The target is a DUF4252 domain-containing protein from Flavobacteriales, and the sequence used here may be a single domain of it.

Target sequence: MTNYLFYFSFFAVSFASWGQFELKNAVIVGQFDKPEDRYAIEVNVTEIFSQIGIKTIPLQNIIKQGGSALILIEDSVQNALKRKGFDTYVVINVRGYDRTFKPSTTKERFDEVLNRTSIYKLYKDESTSISFEFIFFRNNEVVFRDILKCGNISDRDSTIKRFKKKLPKRMKKKWKVY

Starting minibinder, 76 residues: MIELKIEPFPNDPNSMRVAFEVSKEKAQEIFEKAIRELDKANLDFPSHLVKDGKHIITVVTDKKDVDKVVEILQKI

The site centres on a target strand running from V142 to K149. Around it lie loops bearing W18, F21, F101 and S104, and many basic residues, including R95, R99, R170, K173 and K174. The binder pairs its third strand with the central strand and lays its first helix against target F101, S104 and I147.

Each mutant is made from the best design so far, called the template, and compared with it. All structures, gains, losses and neutral results described here are computed rather than measured.

## Mutant 1: E32K+F45Y+I56L

E32K+F45Y+I56L gives a large predicted loss, and the mutant cannot be placed reliably on the target. In the template, binder E32 forms a salt bridge with target R95, F45 rests against target F101, I147 and K149, and I56 touches target W18. Lysine at 32 would face a like charge, a plausible cause that cannot be separated from the other two mutations.

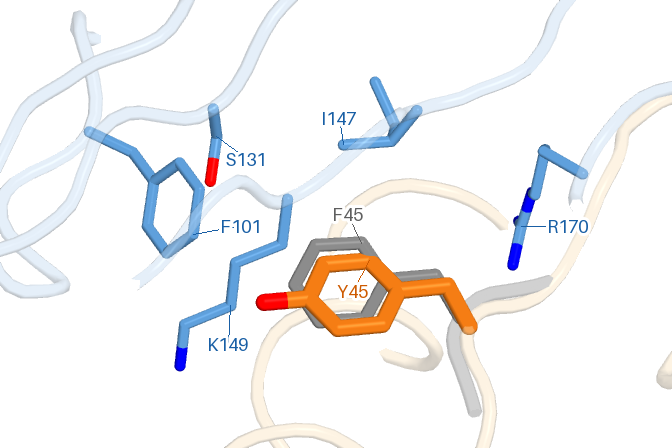
F45Y, laid onto the template's pose, near target F101, I147, K149 and R170, with the old side chain gray, the new one orange and target residues blue. In every panel, a dashed line is a polar contact in that particular model; the description keeps to bonds found in a majority of the models.

## Mutant 2: N11M+A19L

N11M+A19L is a poorer predicted binder. Binder loop residue N11 hydrogen-bonds to the backbone of target K172 and contacts Y178, whereas methionine lacks the amide for that bond and only grazes Y178. Binder position 19 meets target W18 as either alanine or leucine, so the lost bond is the likelier explanation.

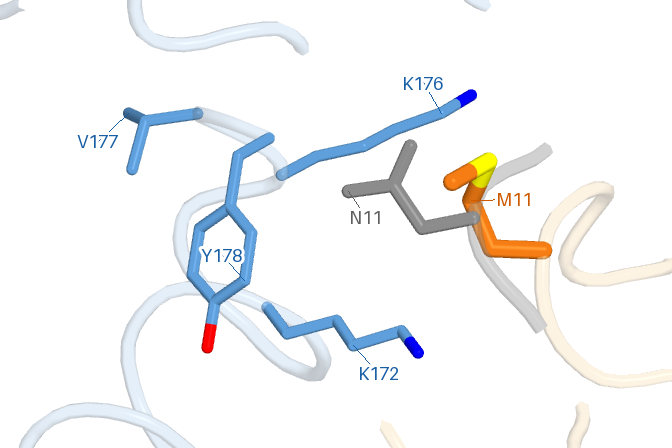
N11M beside target K172, K176, V177 and Y178.

## Mutant 3: N11D+D39K+D44H

N11D+D39K+D44H is predicted to destabilize the complex severely, leaving no dependable binding mode. Binder D39 normally pairs with target R99 and K149, and D44 with target K173. Reversing one charge and removing the other probably suits this basic surface badly. Aspartate at 11 also cannot donate the hydrogen bond that asparagine does.

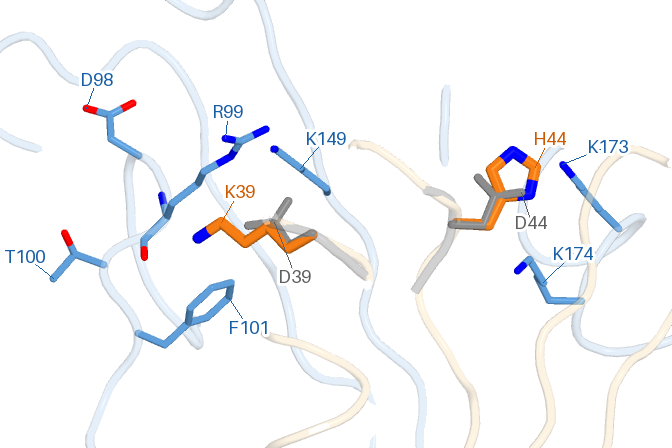
D39K and D44H, overlaid on the template's pose, with target R99, K149, K173 and K174.

## Mutant 4: E21V+F45D+D62W

With E21V+F45D+D62W, predicted binding is greatly reduced. Binder D45 gains a salt bridge to target K149 but gives up phenylalanine's contacts with F101 and I147. V21 no longer reaches target W18, and position 62 makes no lasting contact before or after. The binder shifts, losing contacts with target T106 and R99. Aspartate may be too short to fill the space at 45, even though its charge fits.

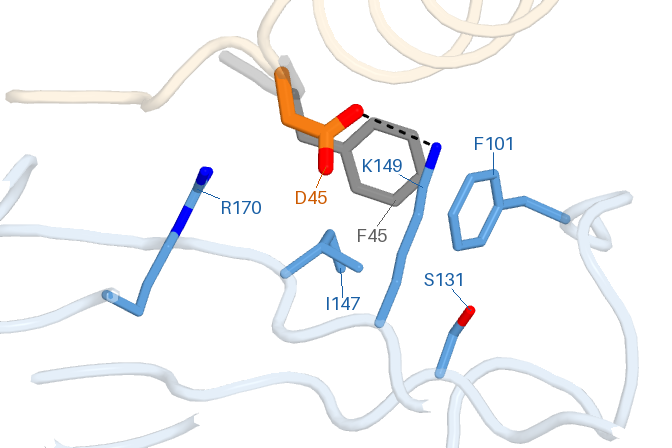
F45D among target F101, I147, K149 and R170.

## Mutant 5: N11P+H48P+V60I

N11P+H48P+V60I is a far poorer predicted binder, with an uncertain position on the target. Binder H48 pairs backbone to backbone with target R145. Proline has no backbone NH and fits strands poorly, so it may break this pairing. The mutant also removes the N11 amide and enlarges V60, which sits against target K173 and K174.

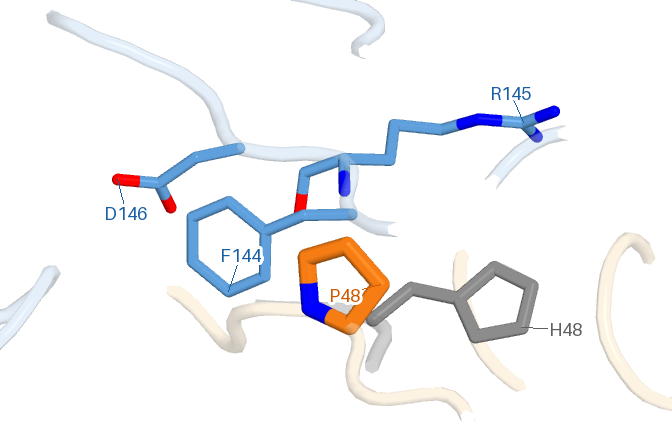
H48P, placed on the template's pose, beside target F144, R145 and D146.

## Mutant 6: H48R+K51V

H48R+K51V is predicted to impair binding sharply. No reliable complex emerges, so the clues come from the template, where binder H48 lies against target R145 and K51 only brushes the target loop from W18 to Q20. Repulsion between two neighbouring arginines is a reasonable guess.

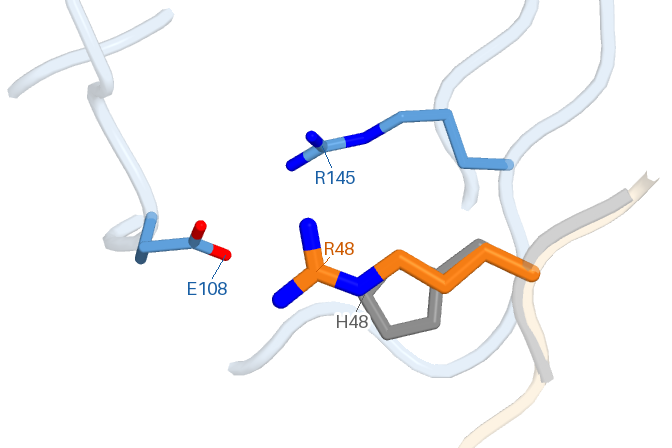
H48R, superimposed on the template's pose, with target E108 and R145.

## Mutant 7: K5R+E7D+L49K

A large predicted loss follows K5R+E7D+L49K, and the binder finds no settled placement. The first two mutations conserve charge: K5 contacts target W18, and E7 skims target F15 and S17. L49K is more drastic, putting a charge where leucine nestles against the rings of target F21 and F144, and is the main suspect.

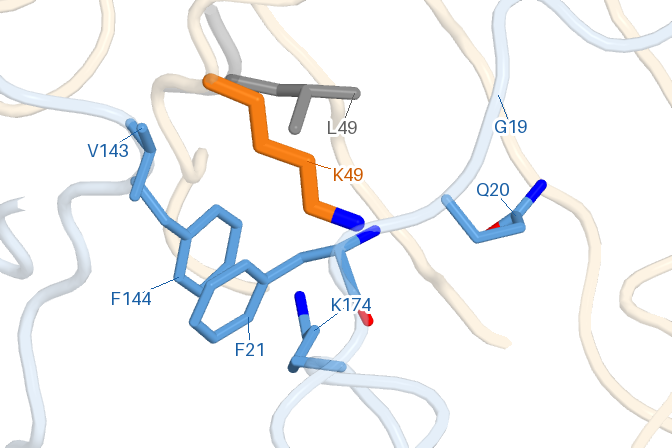
L49K, laid onto the template's pose, near target F21, F144 and K174.

## Mutant 8: P10Y+N11I

Predicted binding is much reduced by P10Y+N11I. Binder Y10 loses proline's faint contact with target Y178, and I11 loses the hydrogen bond to the target K172 backbone. More distant contacts go too, including the salt bridge from binder D44 to target K173, suggesting that this loop helps seat the whole binder.

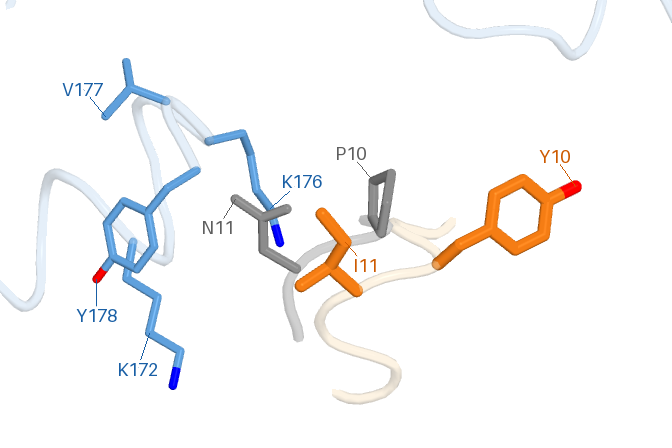
P10Y and N11I near target K172, K176, V177 and Y178.

## Mutant 9: N11K+L49K

N11K+L49K is predicted to destabilize the complex strongly, and no trustworthy arrangement is found. Lysines replace both the amide that bonds to target K172 and the leucine that meets target F21 and F144. Either could be costly, and both add positive charge facing an already basic site.

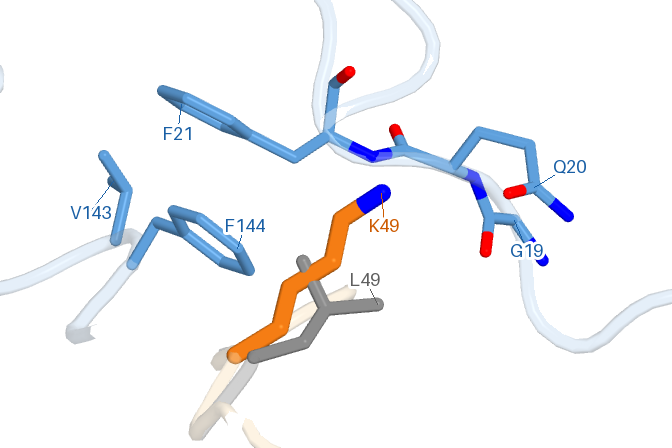
L49K, overlaid on the template's pose, with target Q20, F21, V143 and F144.

## Mutant 10: F31Y+H48K+D67K

F31Y+H48K+D67K makes a much poorer predicted binder, without a well-defined complex. Binder F31 lies on target R145 and I147, where an added hydroxyl may be hard to accommodate, while D67 has no regular target contact. Lysine at 48 would again put a positive charge beside target R145, consistent with the repulsion proposed for H48R.

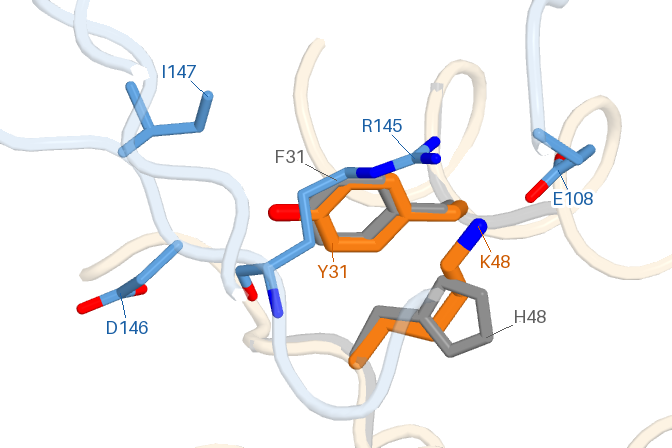
H48K and F31Y, placed on the template's pose, with target E108, R145, D146 and I147.

## Mutant 11: D39Q+K51N

D39Q+K51N brings a large predicted loss and leaves the binding geometry unresolved. Glutamine can hydrogen-bond but cannot replace the salt bridges from binder D39 to target R99 and K149. Since binder K51 hardly meets the target, the missing charge at 39 seems the likelier cause, although neither mutation is tested alone.

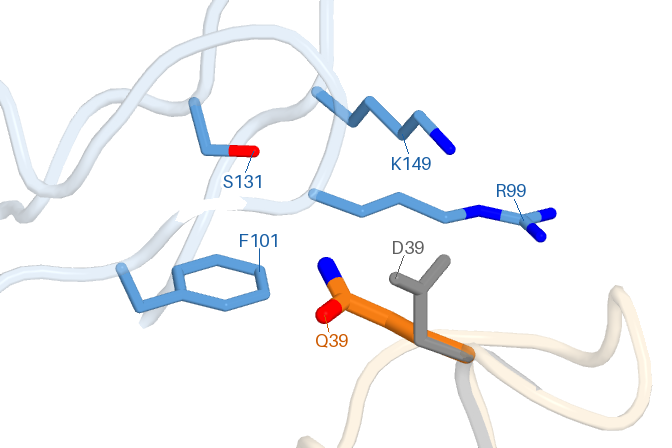
D39Q, superimposed on the template's pose, near target R99, F101 and K149.

## Mutant 12: E21R+E32D

E21R+E32D is predicted to improve binding. In the binder's first helix, D32 keeps the salt bridge to target R95, adds contact with P103, and hydrogen-bonds to both the backbone and side chain of S104. The shorter acid appears to fit this target loop more closely, though R21, still against target W18, may contribute. Among other adjustments, binder D44 switches its salt bridge from target K173 to K174. This mutant replaces the starting design as the template.

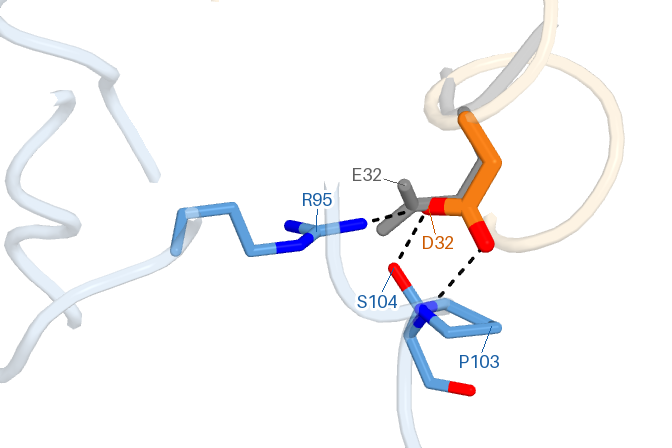
E32D with target R95, P103 and S104.

## Mutant 13: Q28L+F45E

Q28L+F45E is a better predicted binder. Binder E45 gives up target F101 but stays against I147 and K149, adding a hydrogen bond to the K149 backbone and a salt bridge to R170. One methylene longer than the aspartate of mutant 4, glutamate may be able to pack while also reaching polar partners. Binder L28 keeps target S104 and trades contacts with T105, T106 and E108 for one with R145. The two mutations share the credit, and both enter the template.

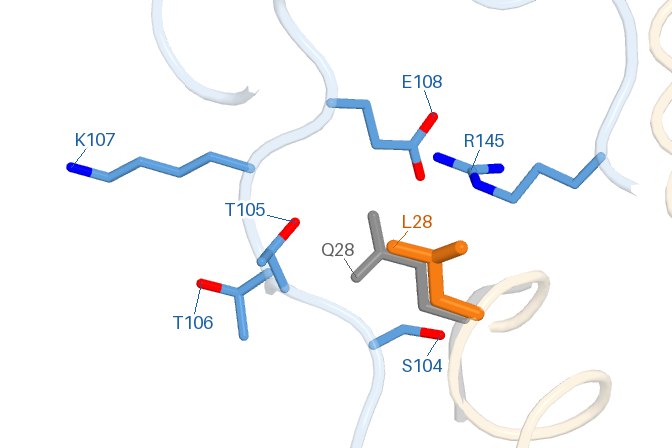
Q28L beside target S104, T105, T106, E108 and R145.

## Mutant 14: A19F+L28V

Predicted binding is essentially unchanged by A19F+L28V. Binder A19 only grazes target W18 in this template, and phenylalanine meets target G19 instead. Binder V28 retains target S104 while exchanging R145 for E108. These look like even trades, and neither mutation is kept.

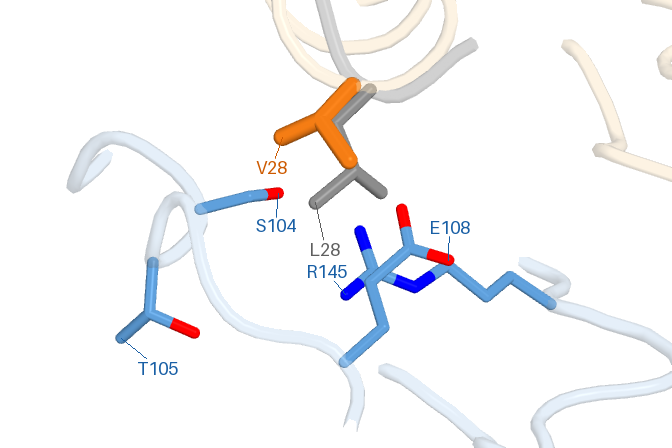
L28V near target S104, T105, E108 and R145.

## Mutant 15: I6L+E45M+V60N

I6L+E45M+V60N is predicted to be about neutral. Binder M45 still touches target I147 but loses the K149 contacts and the R170 salt bridge. N60 stays against target K173 and K174, with a hydrogen bond to the backbone of K173 in place of the one to K174, and L6 just reaches target A12. Gains may offset losses, or the charge at 45 may be dispensable. The template stays as it is.

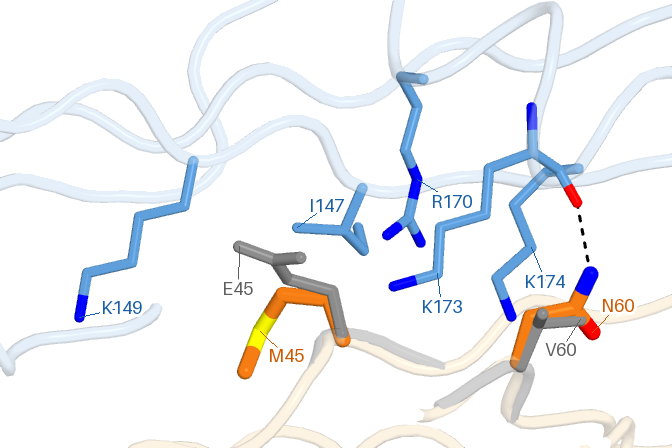
E45M and V60N with target I147, K149, R170, K173 and K174.

## Mutant 16: I35Q+D39E+L49Q

I35Q+D39E+L49Q is predicted to impair binding greatly. The contacts do not readily explain this. Binder E39 retains both salt bridges, and Q35 keeps target F101 and I147 while bonding to R95. Q49 loses target F21 but keeps F144 and bonds to the Q20 backbone. Possibly, stripping water from two amides on hydrophobic surfaces costs more than their hydrogen bonds repay. These mutations are dropped.

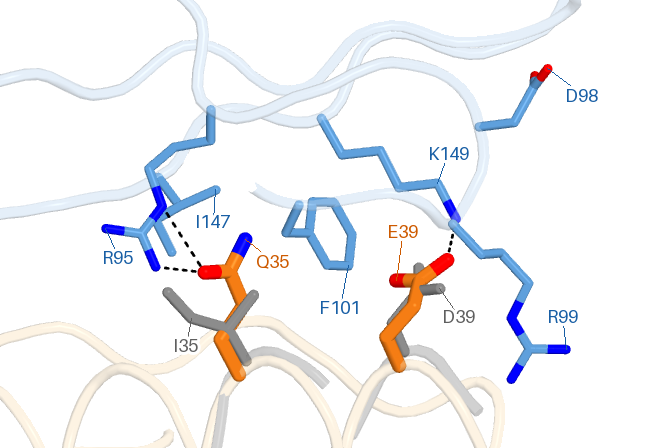
D39E and I35Q among target R95, R99, F101, I147 and K149.

## Mutant 17: F9N+R21M+H48L

F9N+R21M+H48L yields a predicted gain. Binder L48 loses histidine's side-chain hydrogen bond to target R145 but preserves the backbone pairing and packing. Unlike arginine or lysine, leucine can lie along R145 without repulsion. N9 exchanges phenylalanine's packing on target Q20 and K173 for a hydrogen bond to the K173 backbone, and nearby binder N11 gains contacts with both. M21 remains on target W18. Any of the three mutations could be responsible, and all are carried forward.

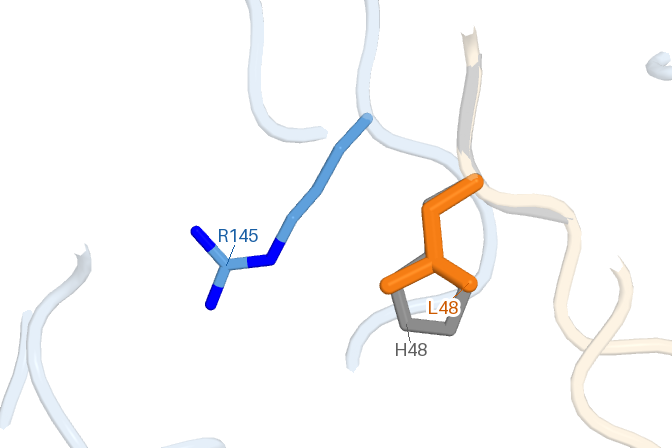
H48L against target R145.

## What the target wants

Mutant 17 is the best design overall and a far better predicted binder than the start, from which it differs by F9N+E21M+Q28L+E32D+F45E+H48L.

Final sequence: MIELKIEPNPNDPNSMRVAFMVSKEKALEIFDKAIRELDKANLDEPSLLVKDGKHIITVVTDKKDVDKVVEILQKI

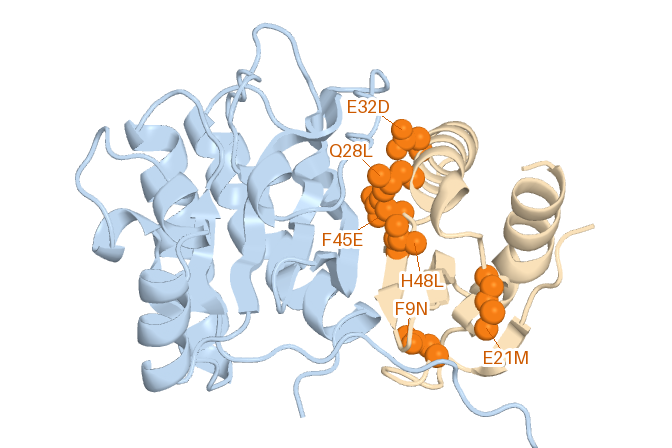
The final complex, with the target pale blue, the binder pale orange and side chains that differ from the start as orange spheres.

Every mutant combines mutations, so preferences at single positions are inferences. The predictions favor a binder strand whose positions 48 and 50 pair with the backbone of target R145 and V143, with leucine at 48. They also favor hydrophobic side chains around this pairing: binder L49 on target F21 and F144, binder F31 and I35 over target I147, and binder M21 and I56 on target W18. Leucine and valine both appear to serve at binder position 28.

Toward the target's basic residues, the predictions favor acids of suitable length: binder D32 for target R95 and neighbouring S104, D39 for target R99 and K149, and D44 for target K173 or K174. Binder position 45 seems to need enough reach to pack on target I147, as glutamate and methionine both do. Asparagines at binder positions 9 and 11 supply hydrogen bonds to the target backbone at K173 and K172.

The predictions disfavor designs that replace binder N11 or D39, put a positive charge at 32, 48 or 49, introduce proline into the paired strand, place aspartate or tyrosine at 45, or make 35 and 49 polar.